Interviewer: The target is a bacterial flavin reductase like domain-containing protein: MAHKTIPIEELKFNPFTLIGNEWMLITAGNINSFNTMTASWGSLGYMWARPIASCVIRPQRFTRKFVEENEFFTLSFFNEEYRSALEICGKYSGKYVNKPEMAKLTPKEDEELKTVFFEQANLVLICKKIYFQDIIPENFLDKSIDNFYPAKDYHRMFIGEIVKVLKKER

The starting minibinder is: GLTSYQDGDFKARIEEMKDKQGRTIYNVEFTFYNKWGILGIEYKAVEREEDLLAVVLEQREIVRRAQ

This is the structural model for those sequences.
Amino acid sequence: MAHKTIPIEELKFNPFTLIGNEWMLITAGNINSFNTMTASWGSLGYMWARPIASCVIRPQRFTRKFVEENEFFTLSFFNEEYRSALEICGKYSGKYVNKPEMAKLTPKEDEELKTVFFEQANLVLICKKIYFQDIIPENFLDKSIDNFYPAKDYHRMFIGEIVKVLKKER
Amino acid sequence: GLTSYQDGDFKARIEEMKDKQGRTIYNVEFTFYNKWGILGIEYKAVEREEDLLAVVLEQREIVRRAQ
Repeated sequence: MAHKTIPIEELKFNPFTLIGNEWMLITAGNINSFNTMTASWGSLGYMWARPIASCVIRPQRFTRKFVEENEFFTLSFFNEEYRSALEICGKYSGKYVNKPEMAKLTPKEDEELKTVFFEQANLVLICKKIYFQDIIPENFLDKSIDNFYPAKDYHRMFIGEIVKVLKKER
Repeated sequence: GLTSYQDGDFKARIEEMKDKQGRTIYNVEFTFYNKWGILGIEYKAVEREEDLLAVVLEQREIVRRAQ
């Protein structure tokens, strides 16, 4: 089955369950040099007069340098049958292992933007990185949020404009 | 060597494996319940066996502070 570009207005989903429960893969790079990681934190919205997505990446994650060094990143979403693949991509580091191979995910490249996603994904958001900011602990109005950062490894937030939406047919 | 650790609800399970260059590494899976009673899972890769206990104890302290 092939992926088809669709208008963003055709998206129908609950972002709280899609990201928080079903998770996603954050991927950046090109077909010859990319990395991916599982994420359950992020957002979808409308800001700066465009549809946007955000993801957050701790400084020690291998994928972070790929998102930093590339104009685009992709967010890939999967049916439940691929949950074990997402567990693998969250469990291991691409610094040490070939995560797509171990997870039996097939990398694919978008011909226009040269971004990487996966054949098995049922929905892909291709994001042009337009902003980043490190989470600043002094700005936590709920101070208990700092409990997620005892090692002071505050996330860098990346915001991308959603420039293409791919949906797997059927 | 260290293969598991448990202190109450905090658990660490260590998987010895090979990296892409064939060198031994240790993938540590941490499980714990947060203050809401929800199961949390964290992972860390450790390159040297002698660092395992320190990494596990550091993660235990991280979880304790989040309680």

Designer: Every structure and binding outcome here comes from prediction, with nothing measured.

Interviewer: The first candidate is M17->W, on the binder's second strand, where methionine rests against target Y92. Should it be considered a gain-of-binding variant?

Designer: No, it is predicted to lose binding, so the starting design remains the parent. The variant has no reliable placement on the target. Tryptophan may be too bulky for the space beside Y92.

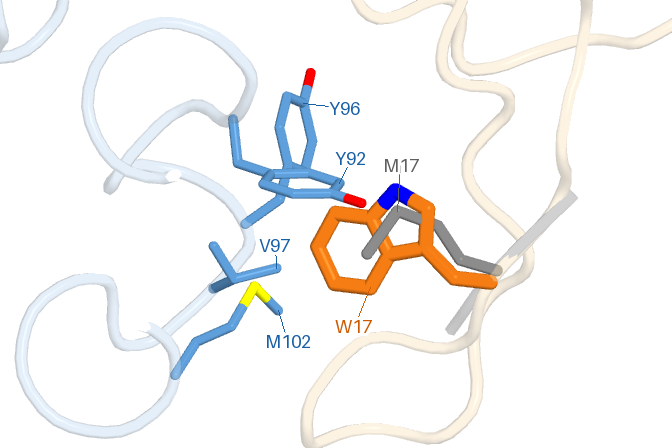
M17->W is overlaid on the parent's pose, with the old side chain gray, the new one orange, and target Y92, Y96, V97 and M102 blue. Each close-up shows one of several predicted models, with close polar atoms joined by dashes; only those that persist from model to model count as bonds in the text.

Interviewer: Binder N27, on the third strand, also lies against target Y92. How would you describe the impact of N27->W?

Designer: Negligible, according to the prediction, and the parent stays. Tryptophan spreads across target K91, Y92, S93 and Y96, but covering more surface brings no evident benefit here.

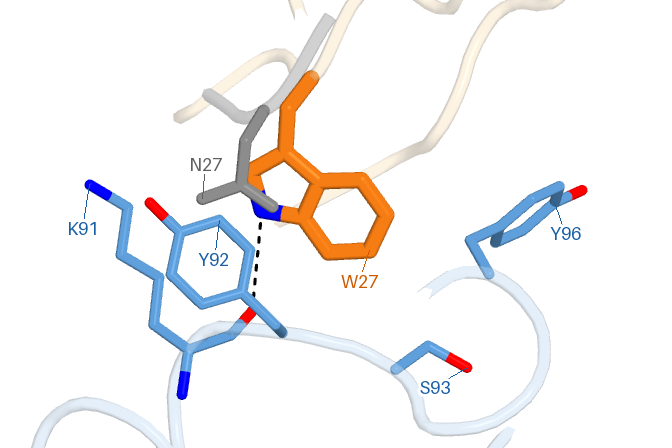
N27->W is shown with target K91, Y92, S93 and Y96.

Interviewer: Binder K18, on the second strand, only grazes target V97. Does K18->Y leave binding unchanged?

Designer: No, predicted binding goes down, so lysine stays. The modelled complex becomes uncertain, which such a marginal contact doesn't explain.

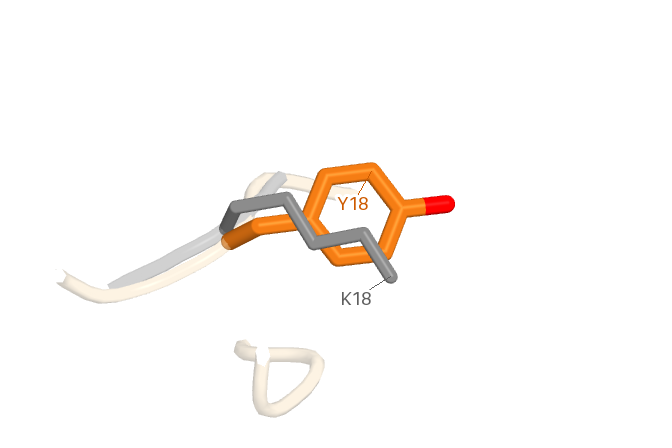
K18->Y is overlaid on the parent's pose, with no target residue near enough to draw.

Interviewer: On the same strand, E15 hydrogen-bonds to target Y92 and presses against it. What do you predict for complex formation with E15->S?

Designer: It is predicted to be disfavoured, and the mutation is dropped. No dependable binding arrangement emerges. Serine is probably too short to meet Y92 as glutamate does.

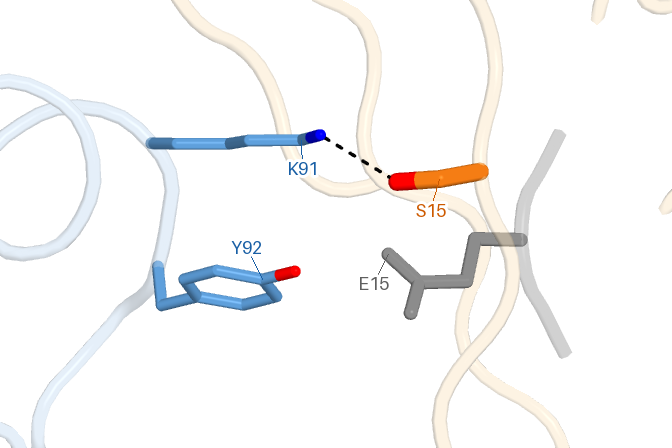
E15->S is shown with target K91 and Y92.

Interviewer: E15->T puts threonine in place of that same partner of target Y92. Does this variant hold on more tightly?

Designer: Seemingly not; its predicted grip loosens, and the parent keeps glutamate. The placement is again uncertain. Threonine offers a hydroxyl and a methyl group, but these apparently cannot replace glutamate's reach or charge.

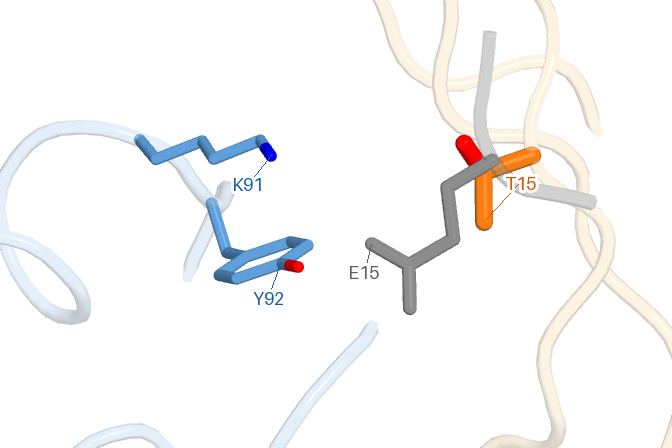
E15->T appears beside target K91 and Y92.

Interviewer: W36 sits in a binder loop with no consistent target contact. How would W36->N change the interaction?

Designer: It is predicted to strengthen it greatly, and this candidate becomes the parent. N36 hydrogen-bonds to the backbone of target S144 and to N147, which it also lies against. Binder N34 and K35 now meet N147 too, with N34 bonding to its backbone. A small polar side chain probably lets the whole loop settle against this polar stretch of helix.

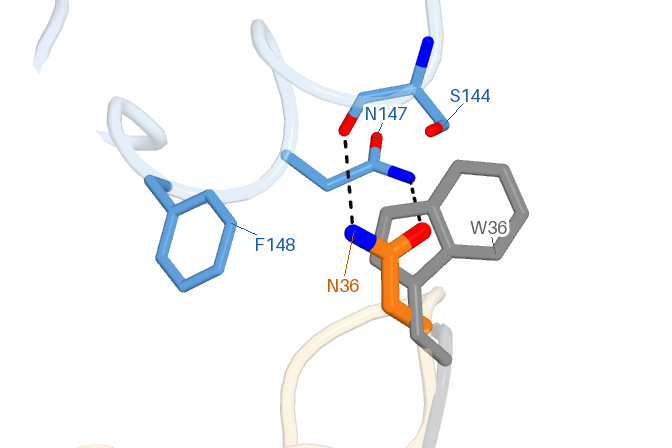
W36->N is shown with target S144, N147 and F148, with the earlier binder overlaid on the new pose.

Interviewer: Binder loop residue K20 hydrogen-bonds to the backbone of target G94, pairs backbone to backbone with Y96, and touches Y96 and V97. Binder I25, on the third strand, also touches Y96. Is K20->A + I25->W a gain-of-binding variant?

Designer: No, it has a large predicted loss and is set aside. It has no trustworthy docked position. Removing lysine's reach or crowding Y96 could be responsible, but the two effects can't be separated.

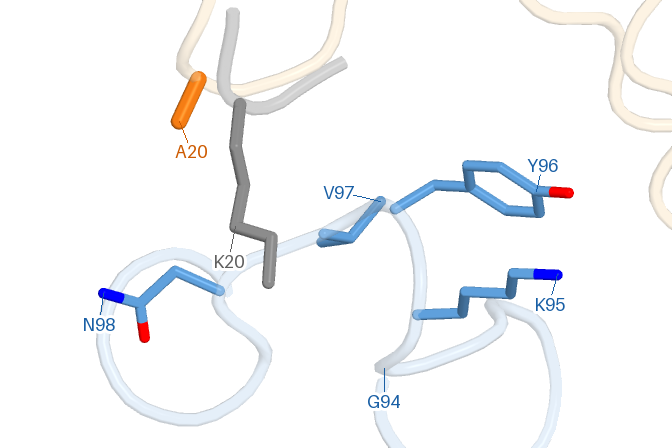
K20->A is shown with target G94, K95, Y96, V97 and N98.

Interviewer: E15->D keeps the charge of the glutamate that bonds to and leans on target Y92. What is its impact on binding?

Designer: Negative, the prediction suggests, so E15 stays. Aspartate keeps the hydrogen bond but loses the packing. Together with serine and threonine, this suggests that length matters here and charge alone is insufficient.

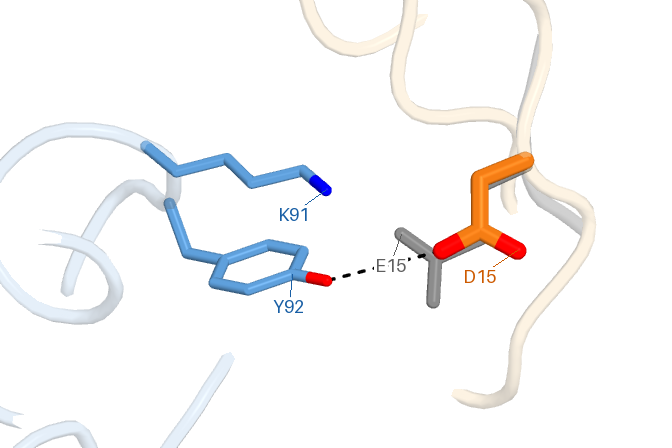
E15->D is drawn with target K91 and Y92.

Interviewer: In the parent, loop residue K35 rests against target N147. Does K35->P leave binding unchanged?

Designer: No, computed binding goes up, and proline joins N36 in the new parent. It touches N147 just as lysine does, so the contacts don't explain the gain. Its restricted backbone may hold the loop in a shape that suits the target.

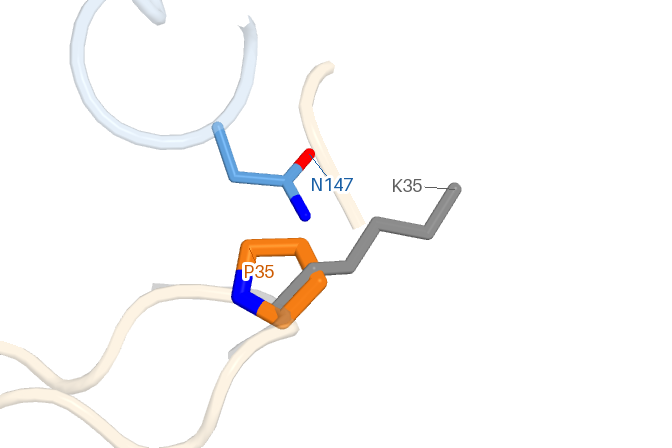
K35->P is shown beside target N147.

Interviewer: K20->F + I62->Y changes the lysine that engages target G94, Y96 and V97, plus a binder helix residue touching target P150 and A151. What is the outlook for complex formation?

Designer: It is predicted to be strongly disfavoured, and the parent stands. F20 keeps the backbone pairing with Y96 and touches target Y96, V97 and N98, but loses the G94 bond. Y62 touches only A151, and binder N34 loses its bond to target N147. Both patches seem disturbed, though neither mutation can be blamed alone.

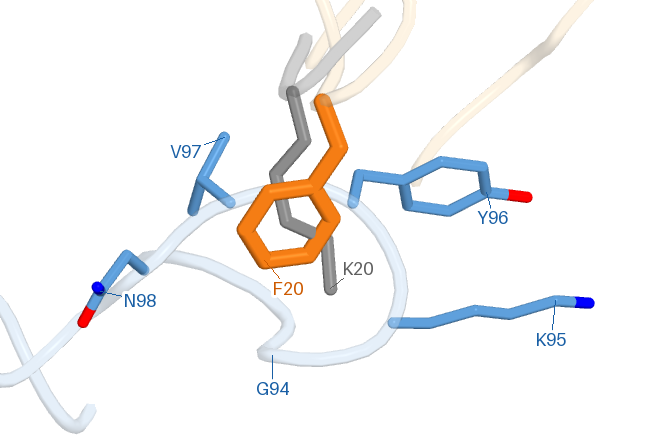
K20->F appears with target G94, K95, Y96, V97 and N98.

Interviewer: Binder D19, on the second strand, lies against target Y96. Does the D19->M variant hold on more tightly?

Designer: Seemingly not; its modelled grip loosens sharply, so aspartate stays. Methionine only brushes target Y96 and V97, while neighbouring binder K20 loses its bonds to G94 and Y96 and its packing against Y96. Aspartate may help position the binder loop that follows it.

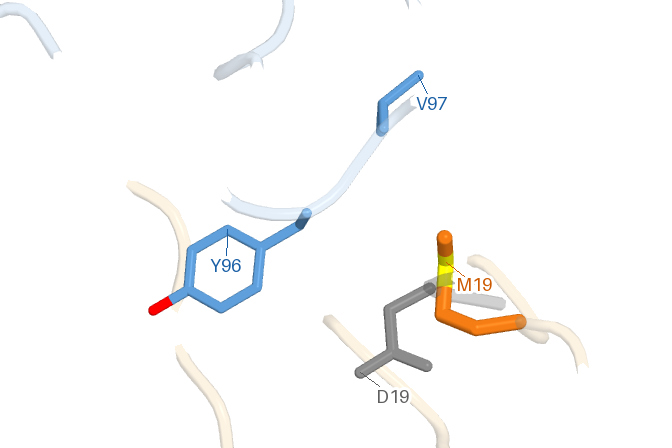
D19->M is shown with target Y96 and V97.

Interviewer: Binder N34, on the third strand, touches target N147 and bonds to its backbone. Binder E42, on the fourth, forms a salt bridge with target R61 but sits near the like-charged D153. How would N34->W + E42->Q change the interaction?

Designer: It is expected to weaken it greatly, and neither mutation is kept. W34 meets target F148 and P150 instead, Q42 has no consistent contact, and binder N36 loses its hold on target S144 and N147. The cost could come from disrupting that polar network, losing the salt bridge, or both.

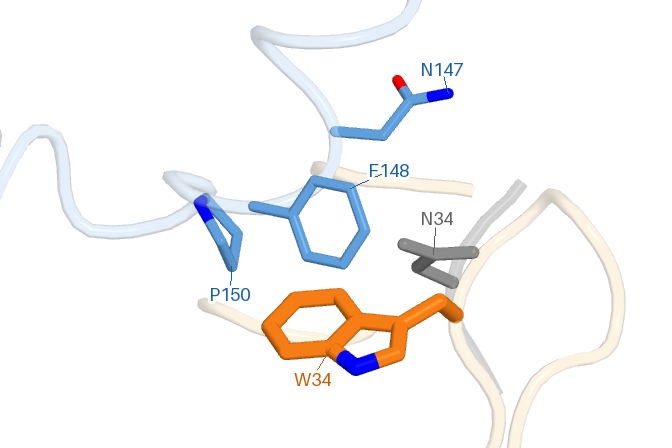
N34->W is drawn with target N147, F148 and P150.

Interviewer: Neither F30, on the binder's third strand, nor Q67, at its end, makes steady contact with the target. Should F30->K + Q67->R count as a gain-of-binding variant?

Designer: No, it is predicted to lose heavily, leaving the parent in place. Neither new residue engages the target, yet binder N34 and P35 come away from target N147, and binder L39 touches it instead. The effect looks indirect. A charge replacing phenylalanine might disturb the fold, though this pair doesn't isolate that.

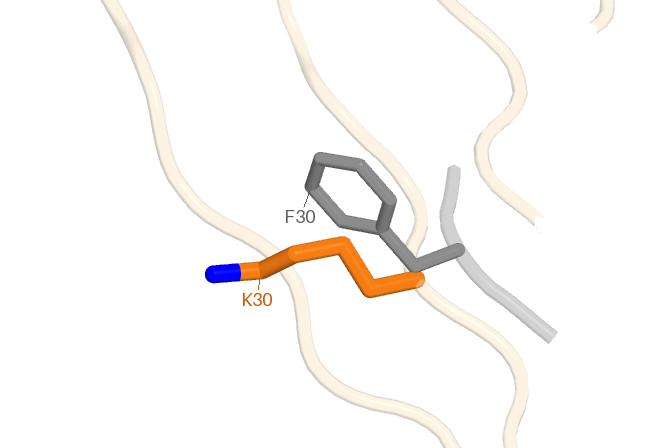
F30->K is shown with no target residue close enough to draw.

Interviewer: A66, in the binder's helix, touches target P150. How would you describe the impact of A66->S?

Designer: Most likely negligible, by the prediction, so alanine stays. Serine keeps the P150 contact, suggesting that either small side chain fits.

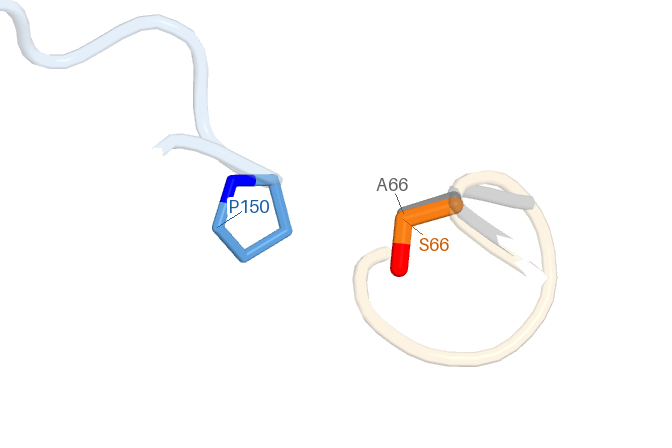
A66->S appears beside target P150.

Interviewer: M17->V puts a branched residue in place of the methionine resting on target Y92. Does it leave binding unchanged?

Designer: No, predicted binding falls, and methionine is retained. Valine still touches Y92, but binder N34 loses its bond to the backbone of target N147. Since tryptophan also fares worse, this position may need a flexible, unbranched chain.

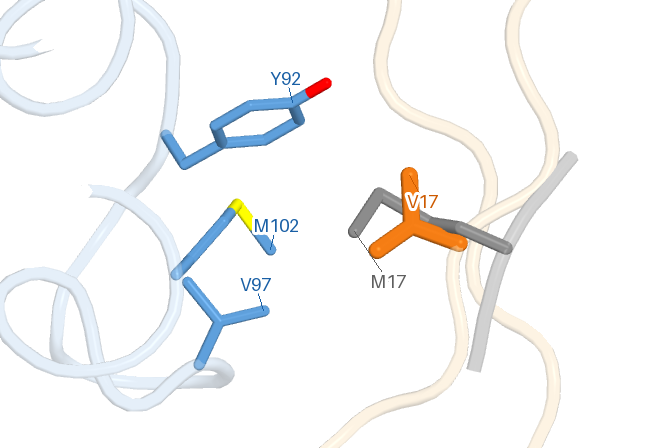
M17->V is shown with target Y92, V97 and M102.

Interviewer: K20->E reverses the charge of the binder residue contacting target G94, Y96 and V97. What do you predict for complex formation?

Designer: It is predicted to be disfavoured, so lysine remains. Glutamate keeps the backbone pairing with Y96, touches V97 and target N98, and bonds to the N98 backbone. However, it gives up the G94 bond and the packing against Y96. Lysine can donate a hydrogen bond to a backbone carbonyl, which may be what the glutamate, alanine and phenylalanine side chains all lack here.

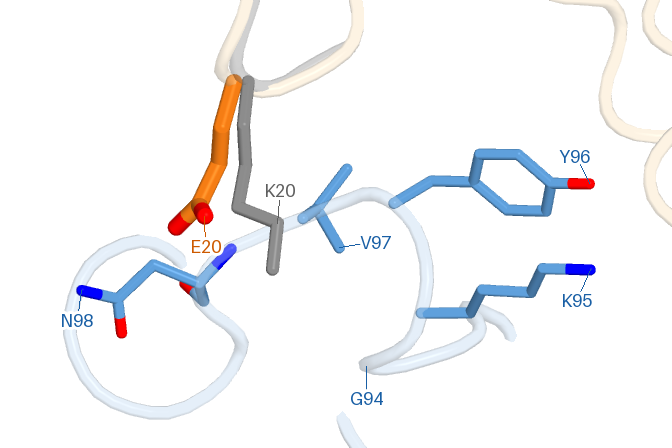
K20->E is drawn with target G94, K95, Y96, V97 and N98.

Interviewer: On the binder's fourth strand, G40 has no consistent target contact, and A45 touches target Y96. Does G40->M + A45->P hold on more tightly?

Designer: Seemingly yes; predicted binding improves, and both mutations are kept. M40 reaches target F148, P45 maintains the Y96 contact, and binder F32 now meets target P150. Binder E42 also no longer sits close to the like charge of target D153. Added hydrophobic packing is a plausible reason, but neither mutation can take the credit alone.

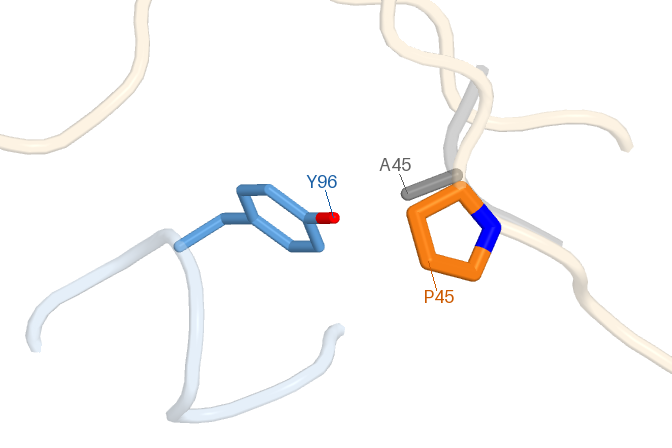
A45->P is shown beside target Y96.

Interviewer: Which design ranks best overall?

Designer: The one carrying K35->P + W36->N + G40->M + A45->P. It is predicted to bind far better than the start, with a confidently modelled interface. Its sequence is: GLTSYQDGDFKARIEEMKDKQGRTIYNVEFTFYNPNGILMIEYKPVEREEDLLAVVLEQREIVRRAQ

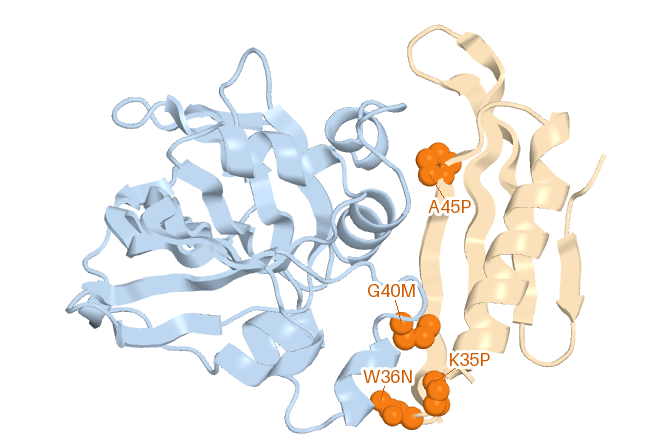
The whole final complex is shown with the target pale blue, the binder pale orange, and side chains that differ from the start as orange spheres.

Interviewer: What does this target want from a binder?

Designer: The predictions favour covering two patches. The first runs from target K91 to V97 and centres on Y92 and Y96. Against Y92, they favour the reach of binder E15, which also forms a salt bridge with K91 in the final design, and the flexible chain of M17. Beside Y96, they favour binder D19 and K20, with lysine bonding to the target's backbone. Binder I25, P45 and E47 also surround that tyrosine.

The second patch runs from target S144 to A151. Here the predictions favour small amide side chains at binder positions 34 and 36, bonding around N147, with proline between them. Nonpolar residues cover the rest: binder I38 and M40 against target F148, and binder F32, I62 and A66 against target P150.

They argue against shortening binder E15, putting a bulky or branched residue at 17, replacing D19 or K20, or leaving tryptophan at 36. Mutations with little direct contact, such as K18->Y, can still be costly. At both patches, the predictions favour well-placed hydrogen bonds and fitted packing over added aromatic bulk.